Sequence changes in a minibinder against OpS6

The target was the glutathione S-transferase-like protein OpS6 from Beauveria bassiana.

Target sequence: MASLQPIKLYAHKKGPNPWKVALILEELGLPYETTYLEFPDAKVEPYISLNPNGKLPAIQDPNHSIELFESGAIIEYLIEQYDKDGKLSHESLQDKSLARAWLHLQMSAQAPVIGYKVWMGRTYDASQIVSANEFLTLEIKRVLGVLDKHLAKMGGPYLLGSKVSYADLAFVPHYMMLPLFVPDYDPATEYPHFAAWLAALKERPAVKKIAATKAALA

Starting binder sequence: GKYTPEEMIIALRRFDAMDLFDFVKELTDDEKEALKNPDAKKVLEERLKEFGLDKNFDLDKIL

Predicted complex (target, then binder):
Amino acid sequence: MASLQPIKLYAHKKGPNPWKVALILEELGLPYETTYLEFPDAKVEPYISLNPNGKLPAIQDPNHSIELFESGAIIEYLIEQYDKDGKLSHESLQDKSLARAWLHLQMSAQAPVIGYKVWMGRTYDASQIVSANEFLTLEIKRVLGVLDKHLAKMGGPYLLGSKVSYADLAFVPHYMMLPLFVPDYDPATEYPHFAAWLAALKERPAVKKIAATKAALA
Amino acid sequence: GKYTPEEMIIALRRFDAMDLFDFVKELTDDEKEALKNPDAKKVLEERLKEFGLDKNFDLDKIL
Repeated sequence: MASLQPIKLYAHKKGPNPWKVALILEELGLPYETTYLEFPDAKVEPYISLNPNGKLPAIQDPNHSIELFESGAIIEYLIEQYDKDGKLSHESLQDKSLARAWLHLQMSAQAPVIGYKVWMGRTYDASQIVSANEFLTLEIKRVLGVLDKHLAKMGGPYLLGSKVSYADLAFVPHYMMLPLFVPDYDPATEYPHFAAWLAALKERPAVKKIAATKAALA
Repeated sequence: GKYTPEEMIIALRRFDAMDLFDFVKELTDDEKEALKNPDAKKVLEERLKEFGLDKNFDLDKIL
């Protein structure tokens, strides 16, 4: 195999979206180097040219002369270019399309709801946001239920059946932080198939490695 | 420092409310130094007020 140049990952230490990309890089065994940015760094040159929305992550891949932002797009790019053996993906048009649908659900229903709950809880006094916090908490739990019901129906262990893919892995960094987002809540009683799914994903060496790397940065 | 006043002003104007809150909550020494500039501090004050975050922080105590 020809030697690959490291992919450059631009990330923030705490945010879960860059860790979604790091997880896929680790799972594929790709060489990469992470540059950790502070909040103002993302809003000015040189970074703003890589991601005009001024958020993290973005990548530079010298192997294909690609610059790309949006964690979901980056995941799809990495799978298309570097998962030729299909370790983390599916072959049939139906399964490929459904894996993409789950990724889009992660991008639209998991990440933003959690983000707003965290932001509102940091920003406002609890008495000001009772109804908003309740709504966002219920929405987080509703998505856990969507995953749980689907996993129960499939017979698991993964979203598309017996094979793990990028669709499963995309949810992991946010759900690893679930005790921070919904404290004093253990989903295992209410959503046992979700809990088993997340537990199985957390046993993967790549997941353990990113968890350890993130903890060492804290 | 790490940031010129001009860079800091650009960044401040591009923050959304979530970025701005997290930024002020976790200011680094380099960021505090850049915010000693009166124009940058004024932009920070204006952005906090625009998002309704001016009540969350006492800049005289933070900077």

All the structures and binding effects described here were predicted by computation, and none was measured in an experiment.

We begin with K2W, in the binder's opening loop, which gave a predicted loss against the starting design. The lysine had formed a salt bridge with the target's D41, something a neutral tryptophan cannot do. Losing that charge pair may have mattered, but the mutant could not be placed reliably on the target, so its contacts were unknown. The starting design remained the incumbent, the best so far.

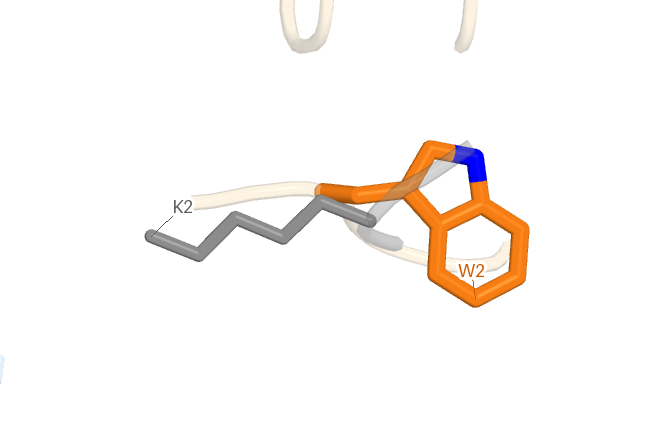
K2W, with the old binder laid onto the new pose and no target residue near enough to draw; close-ups show the old side chain in gray, the new one in orange and target residues in blue. The close-ups each come from a single predicted structure, whose polar contacts are dashed; the description keeps to bonds found in a majority of the models.

The next design, F15S, left predicted affinity about the same. From the loop after the binder's first helix, the phenylalanine had rested against the target's F39, P40 and K43. A small, polar serine would seem a poor replacement, and with its position in the complex uncertain, the contacts did not explain the tolerance. The mutation was not kept.

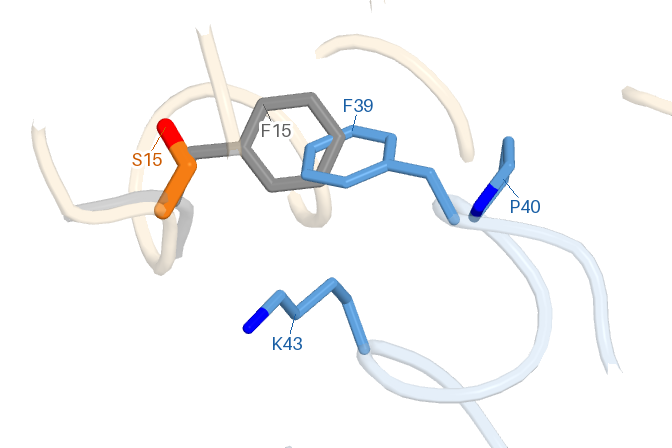
F15S beside the target's F39, P40 and K43.

E31Y, in the binder's third helix, was computed to be neutral. The glutamate had touched the target's P40 while lying near another negative charge, the target's E38. Tyrosine would remove that repulsion, but no dependable structure emerged to show what it did instead. The incumbent stayed.

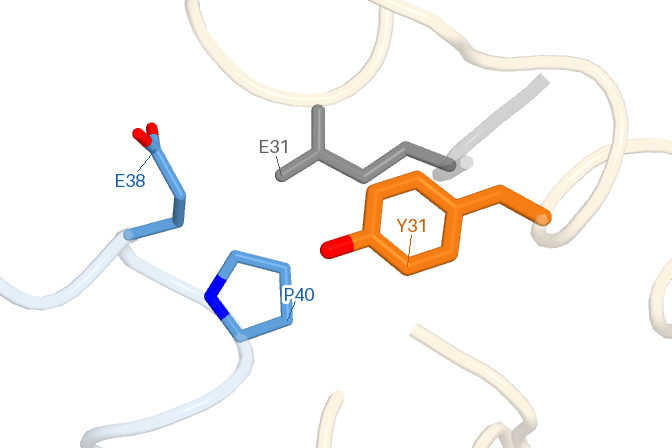
E31Y with the target's E38 and P40.

Back in the opening loop, Y3H was predicted to weaken binding. The tyrosine had done two jobs, lying against the target's P40 and D41 and forming a hydrogen bond to D41. The shorter histidine may have been unable to do both, although the modelled complex was too uncertain to tell. Tyrosine was retained.

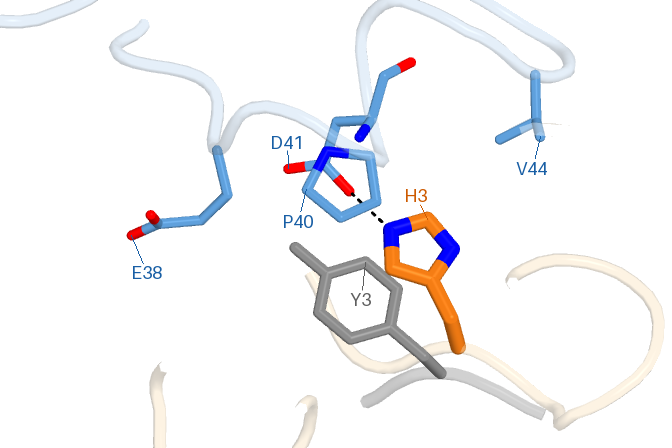
Y3H among the target's E38, P40, D41 and V44.

With E7W, in the first helix, there was no clear predicted change. The glutamate had only grazed the target's V44, so there was probably little to lose here. The large ring had no trustworthy placement, and it was not carried forward.

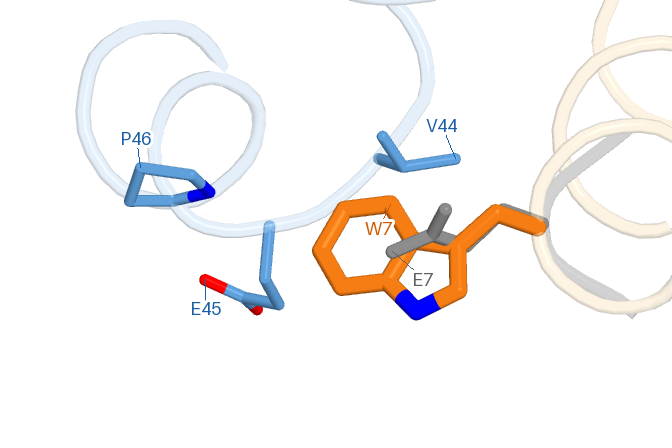
E7W near the target's V44, E45 and P46.

D19L, in the second helix, was computed to be unfavorable and was dropped. The aspartate had sat against the target's K43 and formed salt bridges with both K43 and K55 of the target. How the leucine design would dock was unclear, but a hydrocarbon side chain cannot pair with lysine charges, which was a likely reason for the loss.

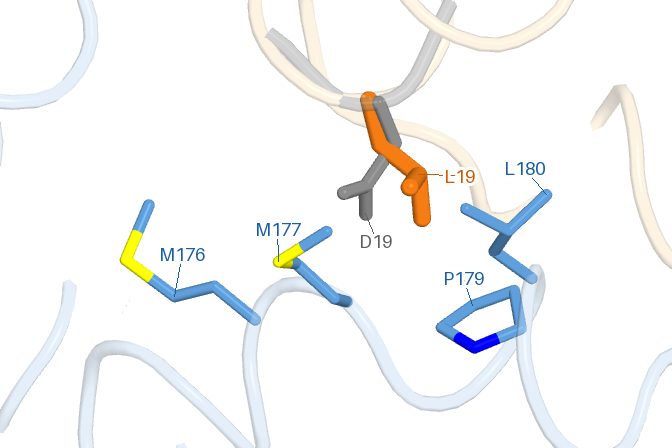
D19L, with the old binder laid onto the new pose and the target's M176, M177, P179 and L180 drawn.

At the same position, D19E produced a predicted gain. Glutamate kept the salt bridges to the target's K43 and K55, though it no longer nestled against K43, and the binder's M18 lost contact with the target's G115 and Y116. Set beside leucine, this suggested that the site needed a negative charge, but the contacts did not show why the longer acid did better here. This design became the incumbent.

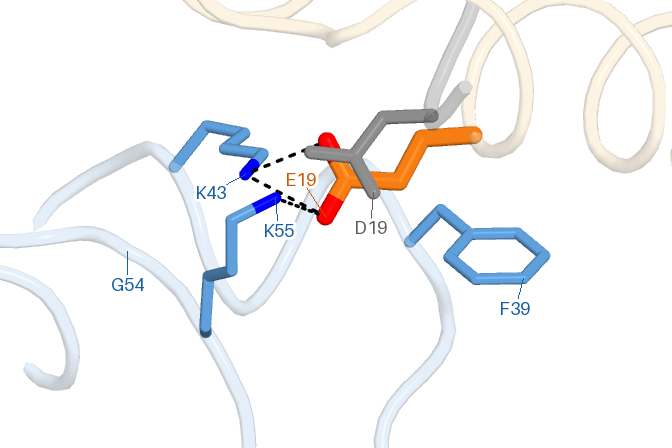
D19E with the target's F39, K43, G54 and K55.

Predicted affinity was lower for F15M/M18K, and neither mutation was kept. Methionine at 15 preserved the contacts with the target's F39, P40 and K43. Lysine at 18, in the second helix, still lay against the target's W119, but it brought a positive charge close to the target's R122. Hydrogen bonds also disappeared between the binder's A17 backbone and W119, and between the binder's N56 and the backbone of the target's T123. Repulsion was a plausible cause, though this design could not separate the two mutations.

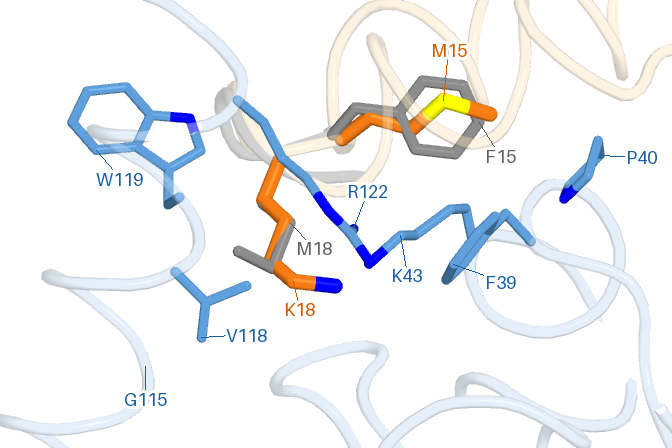
F15M/M18K with target residues including F39, P40, K43, W119 and R122.

I10R, in the first helix, brought a slight predicted loss and was set aside. Isoleucine had made a hydrophobic contact with the target's V44, which arginine only brushed. Elsewhere, the binder's M18 and F23 gained contacts with the target's Y116 and F39 respectively, while its A17 lost both contact and hydrogen bond with W119. A nonpolar side chain seemed the better match for the valine, although those other shifts may have contributed.

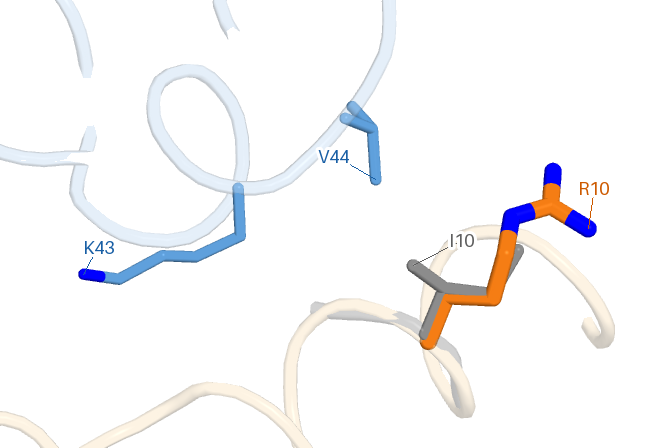
I10R next to the target's K43 and V44.

The pair A17P/E31Q was predicted to weaken binding. At the start of the second helix, alanine had leaned on the target's W119 and hydrogen-bonded to it through the backbone, whereas proline only skimmed the target's T123 and Y124. Glutamine at 31 removed the like charge near the target's E38 but hardly reached P40. The binder's A11, F15 and F21 also lost their respective contacts with the target's P40, F39 and R122, while its D22 gained one with W119. This widespread loosening could not be assigned to either mutation, and the incumbent stood.

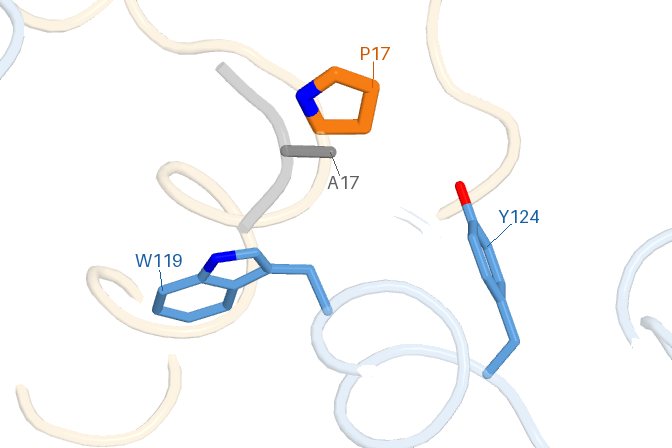
A17P, from A17P/E31Q, with the target's W119 and Y124.

The pair G1R/A17P was predicted to strengthen binding. Glycine at the binder's N-terminus had made no lasting contact, but arginine formed a salt bridge with the target's D41, while the binder's K2 gave up its own. This time proline stayed against the target's W119, though without the hydrogen bond, and the binder's E31 lost contact with the target's P40. Arginine may have been a better partner for D41, and proline often suits the first turn of a helix, but neither was tested alone. Both joined D19E in the new incumbent.

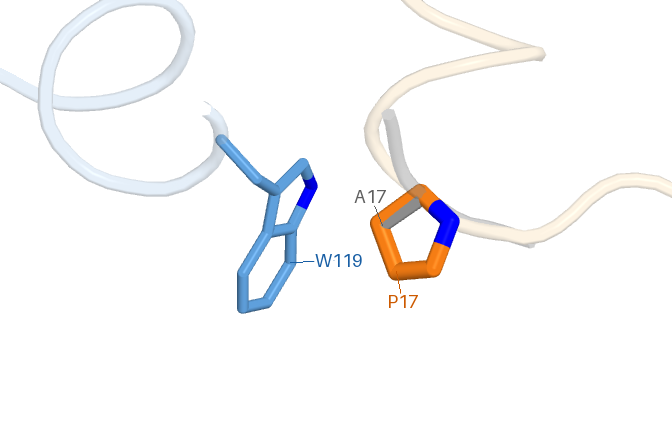
A17P, from G1R/A17P, with the target's W119.

D54E, in a loop late in the binder, made essentially no difference to predicted affinity and was not adopted. Neither acid had a persistent partner on the target, which fitted that outcome. The hydrogen bond from the binder's N56 to the backbone of the target's T123 was lost at no evident cost.

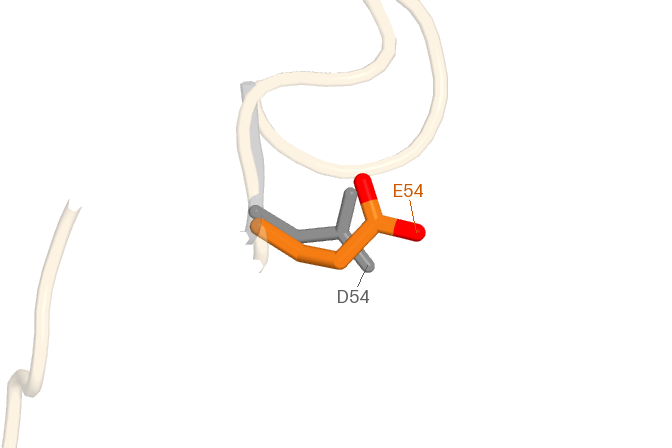
D54E, with no target residue close enough to be drawn.

F15M/K55G was computed to be neutral, leaving the incumbent in place. Methionine again covered the target's F39, P40 and K43, as phenylalanine had. The binder's loop position 55, distinct from the target's K55, made no stable contact as lysine or glycine. The binder's F21 and L53 drew away from the target's T123 and Y124 respectively, and its N56 lost the hydrogen bond to T123. The apparent tolerance of methionine pointed to M18K as the likelier source of the earlier loss, although the backgrounds differed.

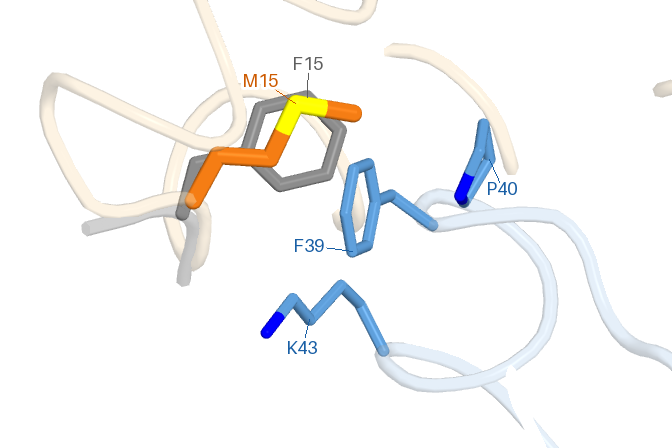
F15M with the target's F39, P40 and K43.

E19D, a return to the starting residue, gave a slight predicted gain. Both acids touched the target's F39 and formed salt bridges with its K43 and K55, but aspartate also settled against both lysines. The binder's M18 regained the target's G115 and Y116, and the backbone of its P17 formed a hydrogen bond with W119, presumably through the carbonyl, since proline has no amide hydrogen. The preferred length of the acid thus appeared to depend on the surrounding sequence, which now included R1 and P17. This design became the incumbent.

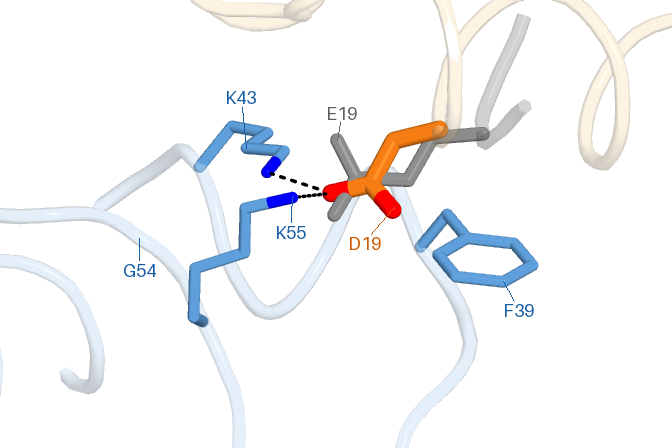
E19D with the target's F39, K43, G54 and K55.

For Y3V, predicted affinity was lower. Valine made only a glancing contact with the target's P40 and lost the tyrosine's contact and hydrogen bond with D41. The binder's T28 gained a contact with the target's E38, but its P17 lost the hydrogen bond to W119 and its D19 fitted less closely against the target's K55. Together with Y3H, this suggested that the position needed tyrosine's reach and hydroxyl group, and tyrosine stayed.

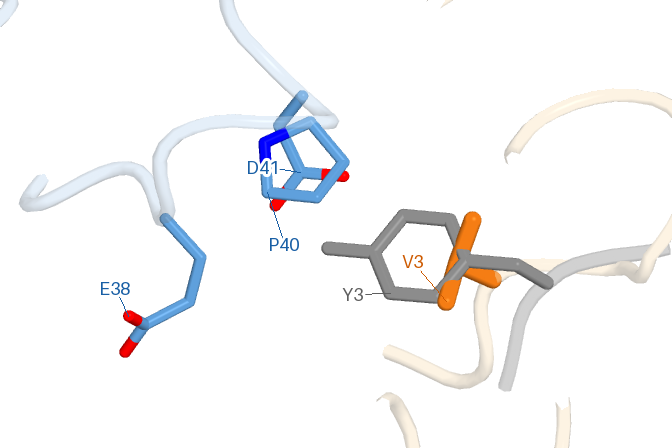
Y3V beside the target's E38, P40 and D41.

E31K produced a large predicted loss and was discarded. Locally the chemistry looked attractive, since lysine kept the contact with the target's P40, lay against E38 and turned a like-charge pairing into a salt bridge. Across the interface, however, the binder's P17 lost its hydrogen bond to the target's W119, and its M18 exchanged the target's G115 and Y116 for V118. The new charge pair may have shifted the binder, but the contacts did not fully account for so large an effect.

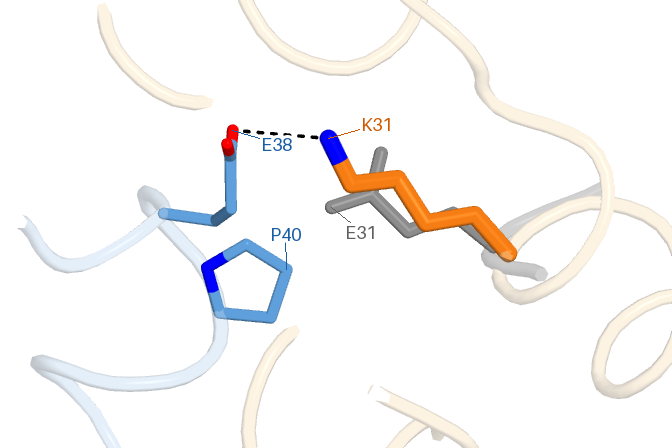
E31K with the target's E38 and P40.

The best design overall was therefore the one reached with E19D, which differed from the start only by G1R/A17P. Its predicted affinity was far higher than the starting design's, and its interface was modelled with moderate confidence.

Final binder sequence: RKYTPEEMIIALRRFDPMDLFDFVKELTDDEKEALKNPDAKKVLEERLKEFGLDKNFDLDKIL

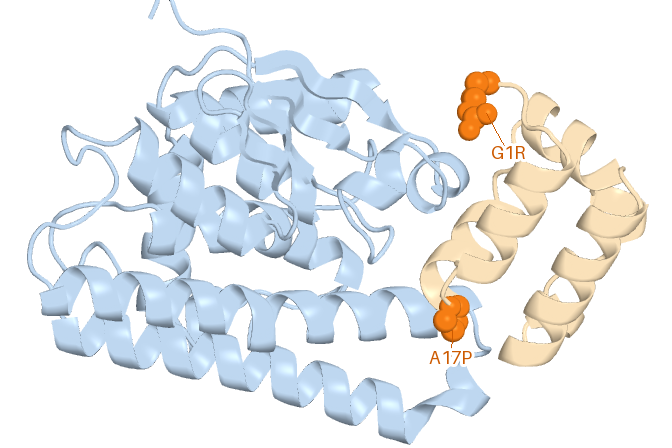
The whole final complex, with the target in pale blue, the binder in pale orange and the side chains that differ from the start as orange spheres.

So what did this target want from a binder? The predictions favored nonpolar cover for its F39, P40 and V44, supplied by the binder's Y3, M8, I10, A11, F15 and F23, with position 15 tolerant of change. At the target's D41 they favored a hydrogen bond from tyrosine at 3 and a positive charge near the binder's N-terminus. The target's K43, K55 and R122 were met by acids at binder positions 16, 19 and 22, and at 19 the charge seemed to matter more consistently than the length. Along the target helix bearing W119 and T123, the best design placed the nonpolar P17, M18 and F21, with the proline favored only in combination with R1.

The predictions went against smaller residues at binder position 3, tryptophan at 2, leucine at 19 and, slightly, arginine at 10. Lysine at 18 was suspect, and lysine at 31 was strongly disfavored despite its new salt bridge, a reminder to judge each promising contact along with what happens across the rest of the interface.